# A nanobody at the surface of CutA

The target was the divalent-cation tolerance protein CutA from Pseudomonadota.

Target sequence: MGYFHLKSKPIVVLTTCANTGEADEIAITLVEKKLAACVNRVDGLMSTYKWNSKIQQEHEILLIIKTTNKNFEELKKTIQDRTSYALPEIIALPIYKGSAKYIKWLYESLEDGY

Starting nanobody, numbered sequentially rather than by an antibody scheme: QVQLQESGGGLVQPGGSLRLSCAASGRTEDILAMGWFRQAPGKGREFVASIKWSGGYTDYTDSVKGRFTISRDNAKNTMYLQMNNLKPEDTATYYCARNDGGKFLRDGSSYDHWGQGTQVTVSS

Modelled complex:
């Protein structure tokens, strides 16, 4: 068996943004460049983490990005160039399963659904 | 060892200009961003401006926007702050700060290394 049905693999990329303006600019740019088929913006995120021995809590905006692994590096650079964060969170998760028609649409939206 | 060397402070009249410099040394490949903070007597240290070392994304506190310009020269590992149309309320000790990994560039706790400060005094 091989990968004769796969050209690239669908992934979800998670990233956080400092505010809605930044989040919307990134989302629009990714879709316009065909680096993402869809970007969901989720408001109301509260992040908790430790920095310099202190617990920090900050409001952030979550982006859920549907794309393929082929696009990841250019997508990452696009986010890095537009984020106000020094070290933005950018992590990819494989889409283990999806409905066939949705996955087909995802590939078609990226100009290379094969 | 990381070192930050500030220069360019001084006494100027209102409406005048100054250019601050901050030269970074030590593990310069680790720099993600640099920033300027200031502290007036009796007040806390406040964010002034930051610049990402890759891509050049800049940010400014509202009170200096349009008057101050942050820039960098990666070949010299040096950050600059051009301060135009200076006002008496800009009087403060200005600190260079270096971020090697902290997330929020407006937050002083995100900066790993700090300079000694350079005085800027705006008075007639």
């Amino acid at each position: 068996m091989g990968y004769f049905h796969l050209k690239s693999k669908p992934i979800v990329v998670l990233t956080t943004c400092a505010n809605t303006g930044e989040a919307d600019e990134i989302a629009i740019t990714l879709v316009e460049k065909k680096l993402a088929a869809c970007v969901n913006r989720v408001d109301g995120l509260m992040s908790t983490y430790k920095w310099n021995s202190k617990i920090q809590q900050e409001h952030e905006i979550l982006l859920i990005i549907k794309t393929t692994n082929k696009n990841f590096e250019e997508l990452k650079k696009t986010i890095q160039d537009r984020t106000s964060y020094a070290l933005p969170e950018i992590i990819a998760l494989p889409i283990y399963k999806g409905s066939a028609k949705y996955i087909k649409w995802l590939y078609e939206s990226l100009e290379d659904g094969y | 060892q990381v070192q930050l060397q500030e220069s360019g402070g001084g006494l100027v009249q209102p409406g005048g200009s100054l250019r601050l410099s901050c030269a970074a040394s030590g593990r310069t490949e680790d720099i993600l961003a640099m920033g300027w903070f200031r502290q007036a007597p009796g007040k806390g240290r406040e964010f002034v401006a930051s610049i990402k070392w890759s891509g050049g994304y800049t940010d400014y506190t509202d009170s200096v926007k349009g008057r101050f310009t942050i820039s960098r020269d990666n070949a010299k590992n040096t950050m600059y702050l051009q301060m135009n149309n200076l006002k008496p309320e800009d009087t403060a000790t200005y600190y260079c700060a270096r971020n090697d990994g902290g997330k929020f560039l407006r937050d002083g706790s995100s900066y790993d290394h700090w300079g000694q400060g350079t005085q800027v005094t705006v008075s007639s």

All structures and binding outcomes here were computed predictions, and none was tested by experiment.

## The nanobody loops around target Tyr85 and Ala86

Step 1 introduced p.Ala33Val and p.Ser110Val, which were predicted to impair binding relative to the starting nanobody, the initial reference. Binder Ala33 in CDR1 had made no lasting contact, and Ser110 in CDR3 had only grazed target Trp51. The variant could not be placed reliably on CutA, and those sparse contacts did not explain why.

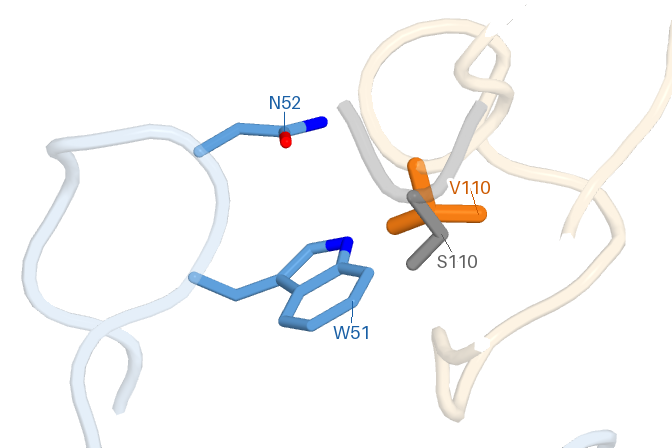
The p.Ser110Val site beside Trp51 and Asn52, with the old side chain gray, the new one orange and these target residues blue. Throughout, dashed lines are the polar contacts of just the one model drawn; the discussion ignores those that don't recur across predictions.

In step 2, p.Lys103Met with p.Asp107Asn was predicted to diminish binding. In CDR3, Lys103 had formed a salt bridge with target Glu60, rested against Tyr85 and shared a backbone hydrogen bond with Ala86, whereas binder Asp107 had no steady partner. No dependable pose emerged. Methionine cannot form a salt bridge, a plausible cost, although neither mutation was tried alone.

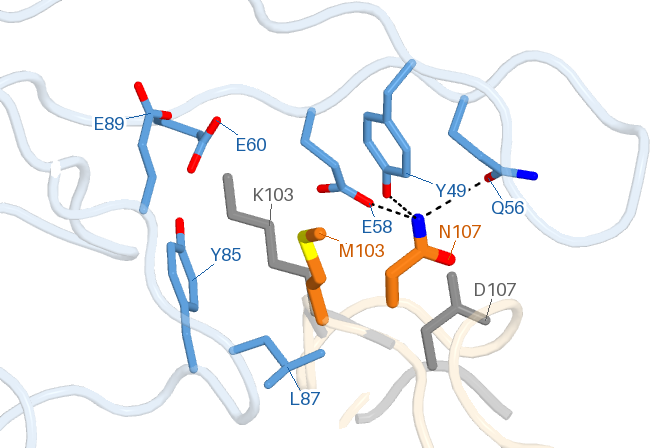
Mutations p.Lys103Met and p.Asp107Asn, with target Tyr49, Glu58, Glu60 and Tyr85.

Step 3, p.Leu32Arg, was predicted to impair binding. The CDR1 leucine had lain against target Ala86, and with arginine the binding geometry became uncertain. A long, charged side chain probably suited this small nonpolar contact poorly.

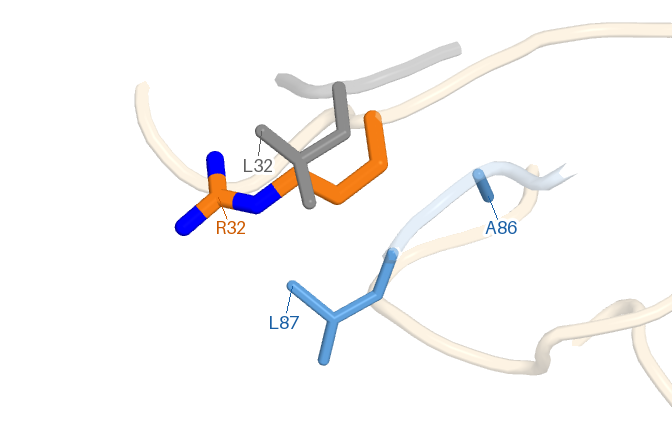
Mutation p.Leu32Arg beside target Ala86 and Leu87.

Step 4 combined p.Lys52Arg, p.Tyr57Arg and p.Phe104Arg, and the prediction was diminished binding. In CDR2, Lys52 had donated hydrogen bonds to the target backbone at Gln80, Thr83 and Tyr85, while Tyr57 had covered target Arg82, Thr83 and Ser84. Binder Phe104 had leaned on target Tyr49, Glu58 and Tyr85. With a compact ammonium group and two rings replaced at once, and no trustworthy pose, the loss could not be assigned to one mutation.

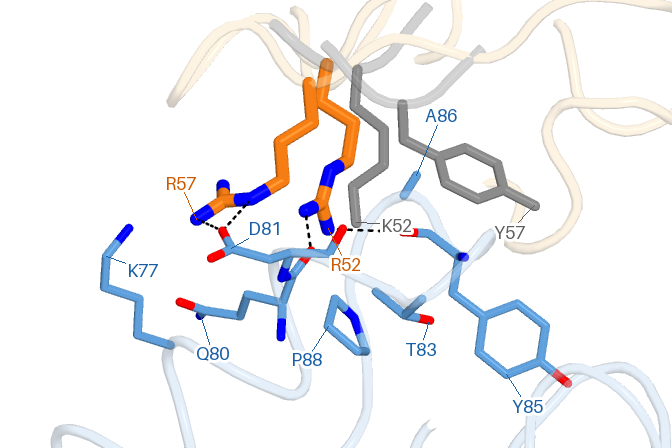
Mutations p.Lys52Arg and p.Tyr57Arg near target Gln80, Asp81, Thr83 and Tyr85.

Together, p.Gly102Arg, p.Phe104Tyr and p.Ser109Leu were predicted to impair binding in step 5. Besides altering the Phe104 ring, they enlarged binder Gly102, which had brushed target Trp51 and Ala86, and Ser109, which had backbone hydrogen bonding with target Trp51 and Asn52. Crowding in CDR3 was possible, but the model was too uncertain to show it.

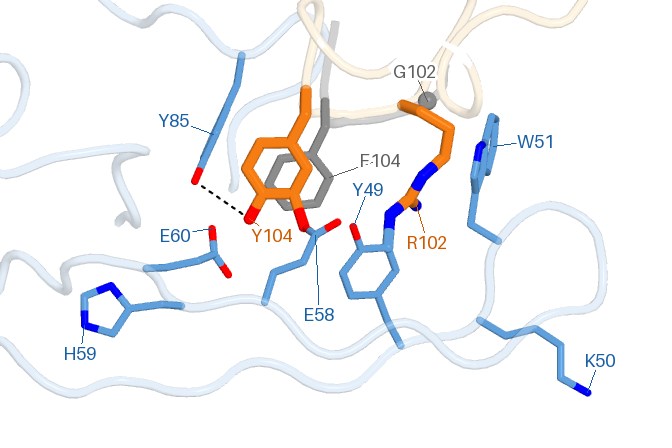
Mutations p.Phe104Tyr and p.Gly102Arg, with target Tyr49, Trp51, Glu58 and Tyr85.

Step 6 paired p.Leu32Tyr with p.Tyr57Gln and was predicted to diminish binding. It put a bulky ring where leucine had met target Ala86 and removed the ring lying along target Arg82 to Ser84. Either change might have accounted for the lack of a reliable pose. The starting nanobody remained the reference.

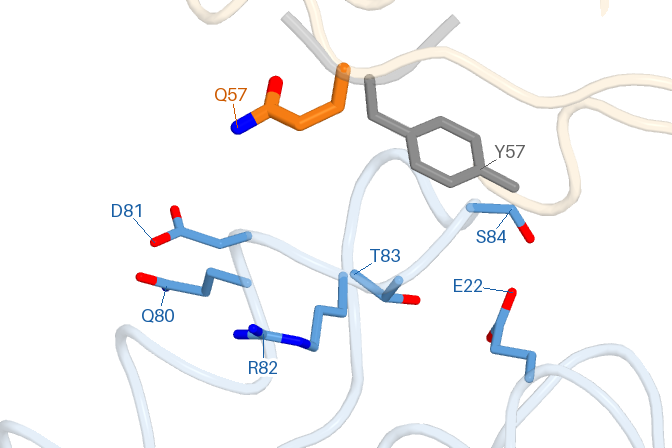
Mutation p.Tyr57Gln beside the target stretch from Gln80 to Ser84.

In step 7, p.Leu32Val and p.Gly56Asn were predicted to improve binding. Binder Val32 kept the contact with target Ala86 and added Leu87, suggesting that a short, branched hydrophobe fitted there. Binder Asn56 made a backbone hydrogen bond with target Asp81, where glycine had had no steady contact, and binder Lys103 now also touched target Tyr49. Either mutation could have supplied the gain, and both passed into the new reference.

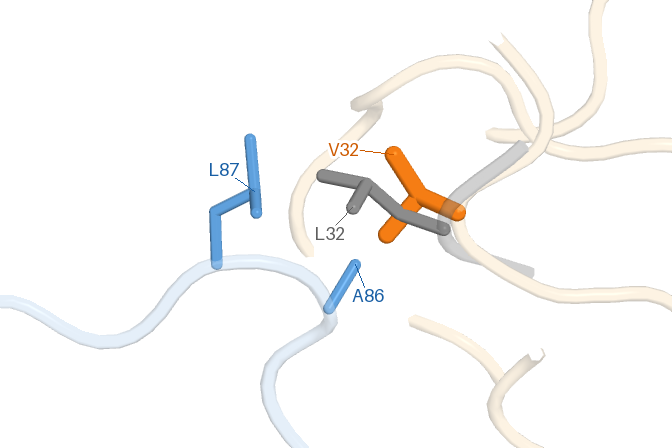
Mutation p.Leu32Val with target Ala86 and Leu87.

Step 8 brought p.Val32Met and p.Phe104Ser, a pair predicted to impair binding severely. A longer, flexible chain replaced the valine against target Ala86 and Leu87, and serine removed the ring that in this reference met target Glu58 and Tyr85. Packing may have suffered at both sites, though the new contacts could not be established.

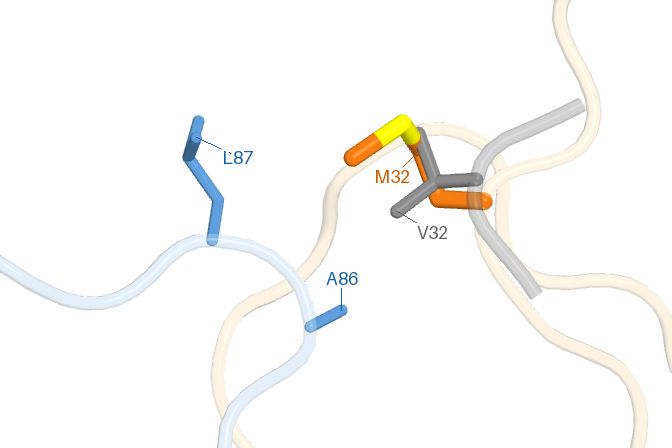
Mutation p.Val32Met next to target Ala86 and Leu87.

## Binder Tyr57 and the CDR3 contacts

On its own, p.Tyr57Arg in step 9 was predicted to diminish binding greatly. The tyrosine had spread across target Asp81, Arg82, Thr83 and Ser84, and its replacement left no convincing pose. Although nearby Asp81 might seem to invite a positive charge, this stretch apparently favored a broad ring, and target Arg82 may have repelled another arginine.

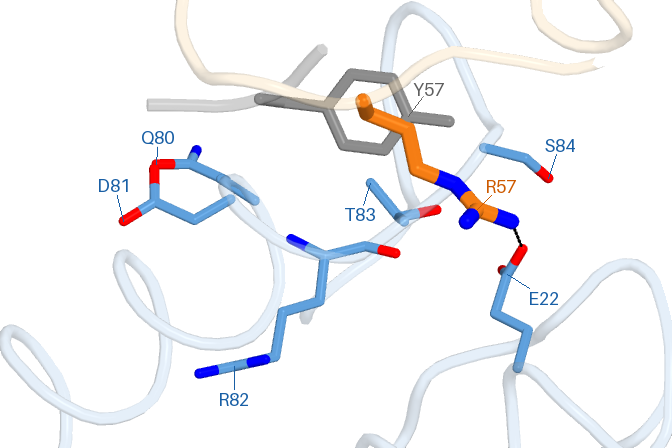
Mutation p.Tyr57Arg with target Asp81, Arg82, Thr83 and Ser84.

Step 10 joined p.Asn56Phe to p.Tyr57Arg, and binding was again predicted to be strongly impaired. Along with the tyrosine, it replaced the binder residue linked to target Asp81 by a backbone hydrogen bond. The complex stayed poorly defined, so a ring at the neighboring position evidently did not compensate.

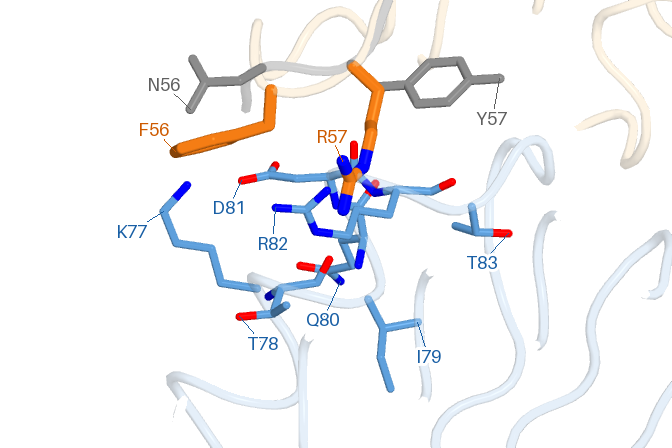
Mutations p.Tyr57Arg and p.Asn56Phe laid onto the earlier design's pose, near target Lys77 to Thr83.

For step 11, p.Tyr57Arg with p.Lys103Arg, the prediction was sharply diminished binding. Arginine preserved the charge that binder Lys103 had offered target Glu60, but changed the shape presented to target Tyr49 and Tyr85. No reliable placement was found. Since p.Tyr57Arg alone had already cost so much, this revealed little about position 103.

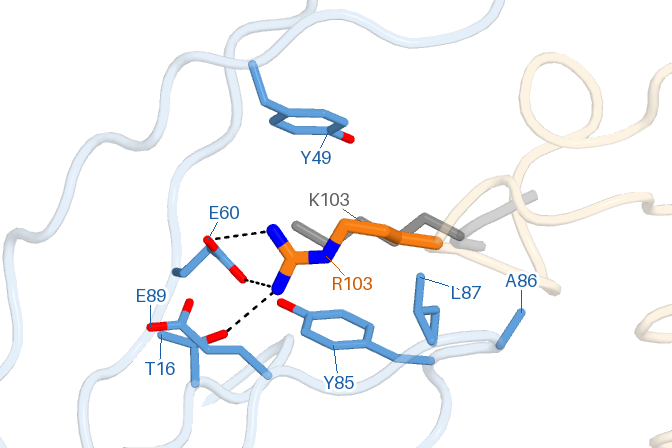
Mutation p.Lys103Arg among target Tyr49, Glu60, Tyr85 and Ala86.

In step 12, p.Gly102Val and p.Lys103Ile were predicted to impair binding heavily. Isoleucine could not keep the salt bridge to target Glu60, and valine added bulk where glycine had skimmed target Trp51 and Ala86. Adjacent beta-branched residues might also have strained the backbone pairing with Ala86, but the pose was too doubtful to tell.

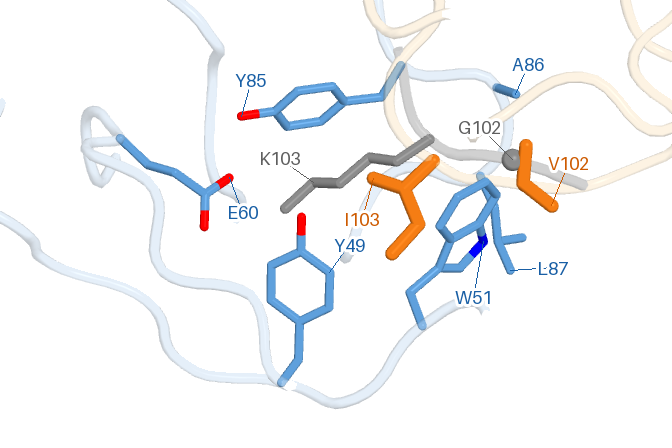
Mutations p.Lys103Ile and p.Gly102Val, with target Trp51, Glu60, Tyr85 and Ala86.

Step 13, combining p.Leu105Arg and p.Ser109Leu, was predicted to diminish binding markedly. Binder Leu105 had rested on target Ala86, whereas Ser109 by now only brushed target Trp51 and Asn52. The variant had no well-defined pose. Placing a charge at a nonpolar contact was a reasonable suspect, though its effect was not isolated.

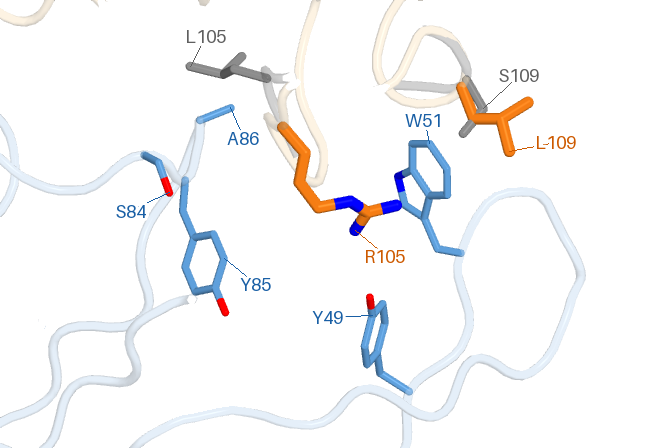
Mutations p.Leu105Arg and p.Ser109Leu laid onto the earlier design's pose, with target Trp51, Tyr85 and Ala86.

The mutations of step 14, p.Tyr57Pro, p.Gly101Asp and p.Gly102Ser, were predicted to impair binding greatly. Proline removed the aromatic cover from target Asp81 to Ser84. Both binder glycines had lightly touched target Trp51, with Gly101 also near Leu87 and Gly102 near Ala86, and their flexibility may have helped shape CDR3. No credible complex resulted, and the step 7 design remained the reference.

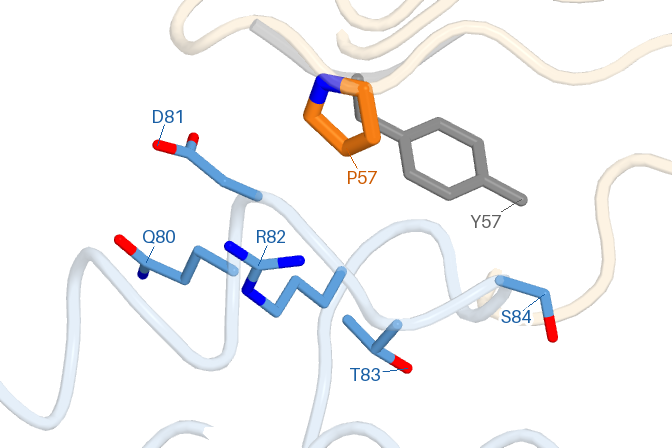
Mutation p.Tyr57Pro superposed on the earlier design's pose, beside target Gln80 to Ser84.

## CDR2 and the target helix

In step 15, p.Gly55Tyr was predicted to boost binding greatly. The CDR2 glycine had scarcely reached target Asp81, whereas tyrosine lay against Lys77 and Gln80 of the target helix. These polar residues have methylene groups that can support a ring, so the gain probably came from covering previously unused surface. This variant became the reference.

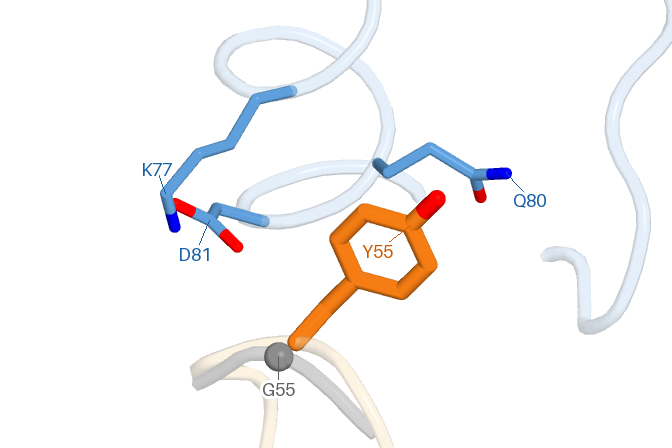
Mutation p.Gly55Tyr with target Lys77, Gln80 and Asp81.

## CDR3 between the target loop and strands

Step 16, p.Leu105Val, was predicted to diminish binding sharply. Valine still touched target Ala86 as leucine had, and binder Lys103 even gained a hydrogen bond to target Tyr49 and a salt bridge with Glu58. The contacts did not explain the loss, a reminder that added interactions need not mean a better design. Leu105 was retained.

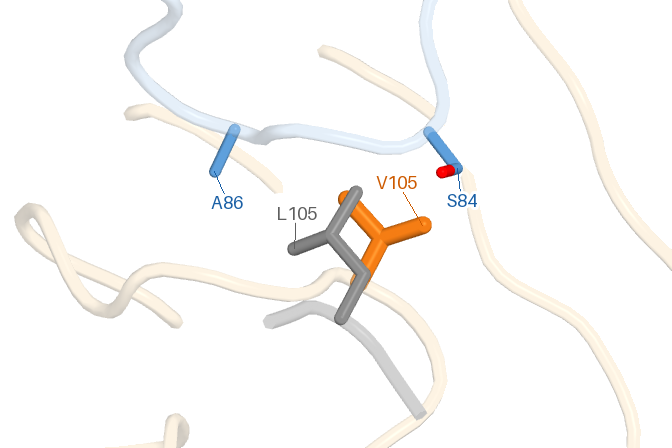
Mutation p.Leu105Val beside target Ser84 and Ala86.

Step 17 combined p.Phe104His, p.Ser109Glu and p.Ser110Phe, which were predicted to improve binding. In the reference, binder Phe104 had contacted only target Tyr85. Histidine kept that packing and added hydrogen bonds to target Tyr49 and Glu58, as a ring with polar nitrogens can.

Binder Glu109 regained backbone hydrogen bonding with target Trp51 and Asn52, where serine had only grazed Asn52, though this implied no particular need for a negative charge. Binder Phe110 turned a glancing contact with Trp51 into packing, and Lys103 gained a salt bridge with target Glu58. All three mutations entered the new reference, their separate contributions unresolved.

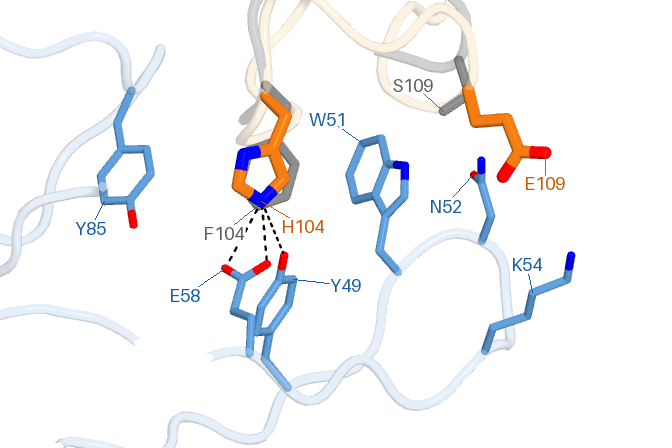
Mutations p.Phe104His and p.Ser109Glu, with target Tyr49, Trp51, Asn52, Glu58 and Tyr85.

## The contacts around target Gln80

In step 18, p.Lys52Glu with p.Phe110Met was predicted to impair binding severely. Binder Lys52 had donated hydrogen bonds to the backbone of target Gln80, Thr83 and Tyr85, which a carboxylate cannot do. Methionine also removed the ring against target Trp51. The charge reversal seemed the likelier cause, but the mutations came together and yielded no dependable pose.

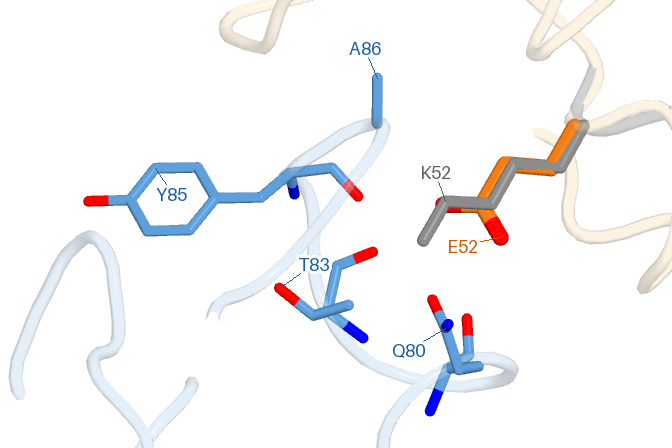
Mutation p.Lys52Glu laid onto the earlier design's pose, with target Gln80, Thr83, Tyr85 and Ala86.

Step 19, p.Tyr55Phe, was predicted to leave binding essentially unchanged. Tyrosine had by then covered target Lys77, Gln80 and Asp81. Phenylalanine kept the latter two, while binder His104 lost its hydrogen bond to target Tyr49. The ring therefore seemed to matter more than its hydroxyl, and the reference kept Tyr55.

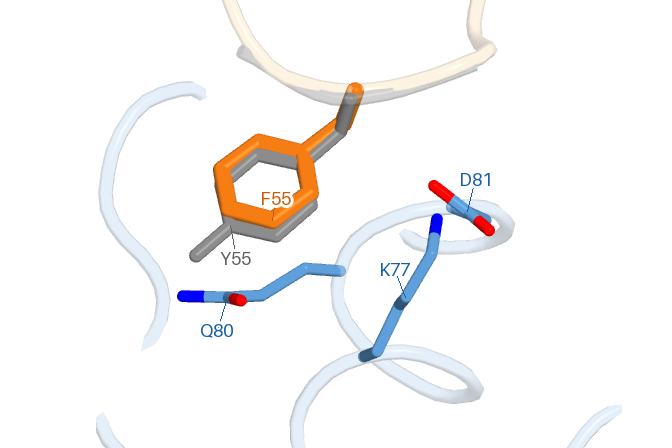
Mutation p.Tyr55Phe beside target Lys77, Gln80 and Asp81.

## The interface as a whole

The best design was the reference from step 17, carrying p.Leu32Val, p.Gly55Tyr, p.Gly56Asn, p.Phe104His, p.Ser109Glu and p.Ser110Phe. Together these were predicted to boost binding greatly over the start, and the interface was modelled with confidence.

Final nanobody: QVQLQESGGGLVQPGGSLRLSCAASGRTEDIVAMGWFRQAPGKGREFVASIKWSYNYTDYTDSVKGRFTISRDNAKNTMYLQMNNLKPEDTATYYCARNDGGKHLRDGEFYDHWGQGTQVTVSS

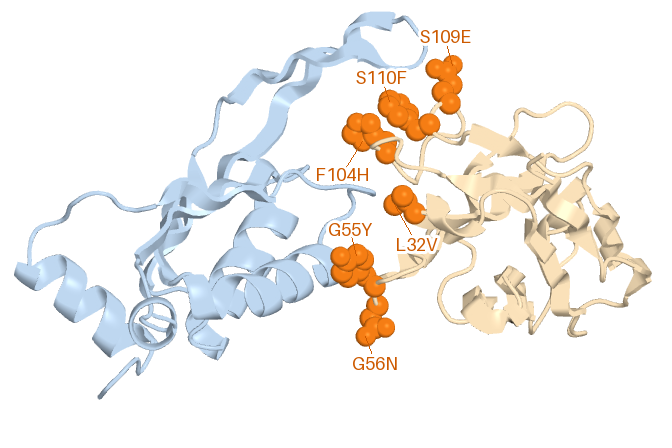
The final complex, with CutA pale blue, the nanobody pale orange and side chains differing from the start as orange spheres.

Along the target helix and following loop, the predictions favored an aromatic ring at binder position 55, the clearest gain from a single mutation, and tyrosine at 57. The favored designs also kept binder Lys52 as a donor to the target backbone and Asn56 beside target Asp81. Around target Ala86, the preference was for nonpolar side chains of particular sizes: leucine at binder position 105 and valine at 32, the latter supported only together with Asn56.

Toward the target strands, the predictions favored binder Lys103 facing target Glu58 and Glu60. They also favored, as a group, a hydrogen-bonding histidine at binder position 104, glutamate at 109 with its backbone contacts, and phenylalanine at 110 against target Trp51.

The mutations disfavored on their own were arginine at binder position 32 or 57 and valine at 105. Replacing binder Lys52, Lys103, Gly101 or Gly102 also accompanied predicted losses, but always alongside other mutations, so the case for preserving them was less direct.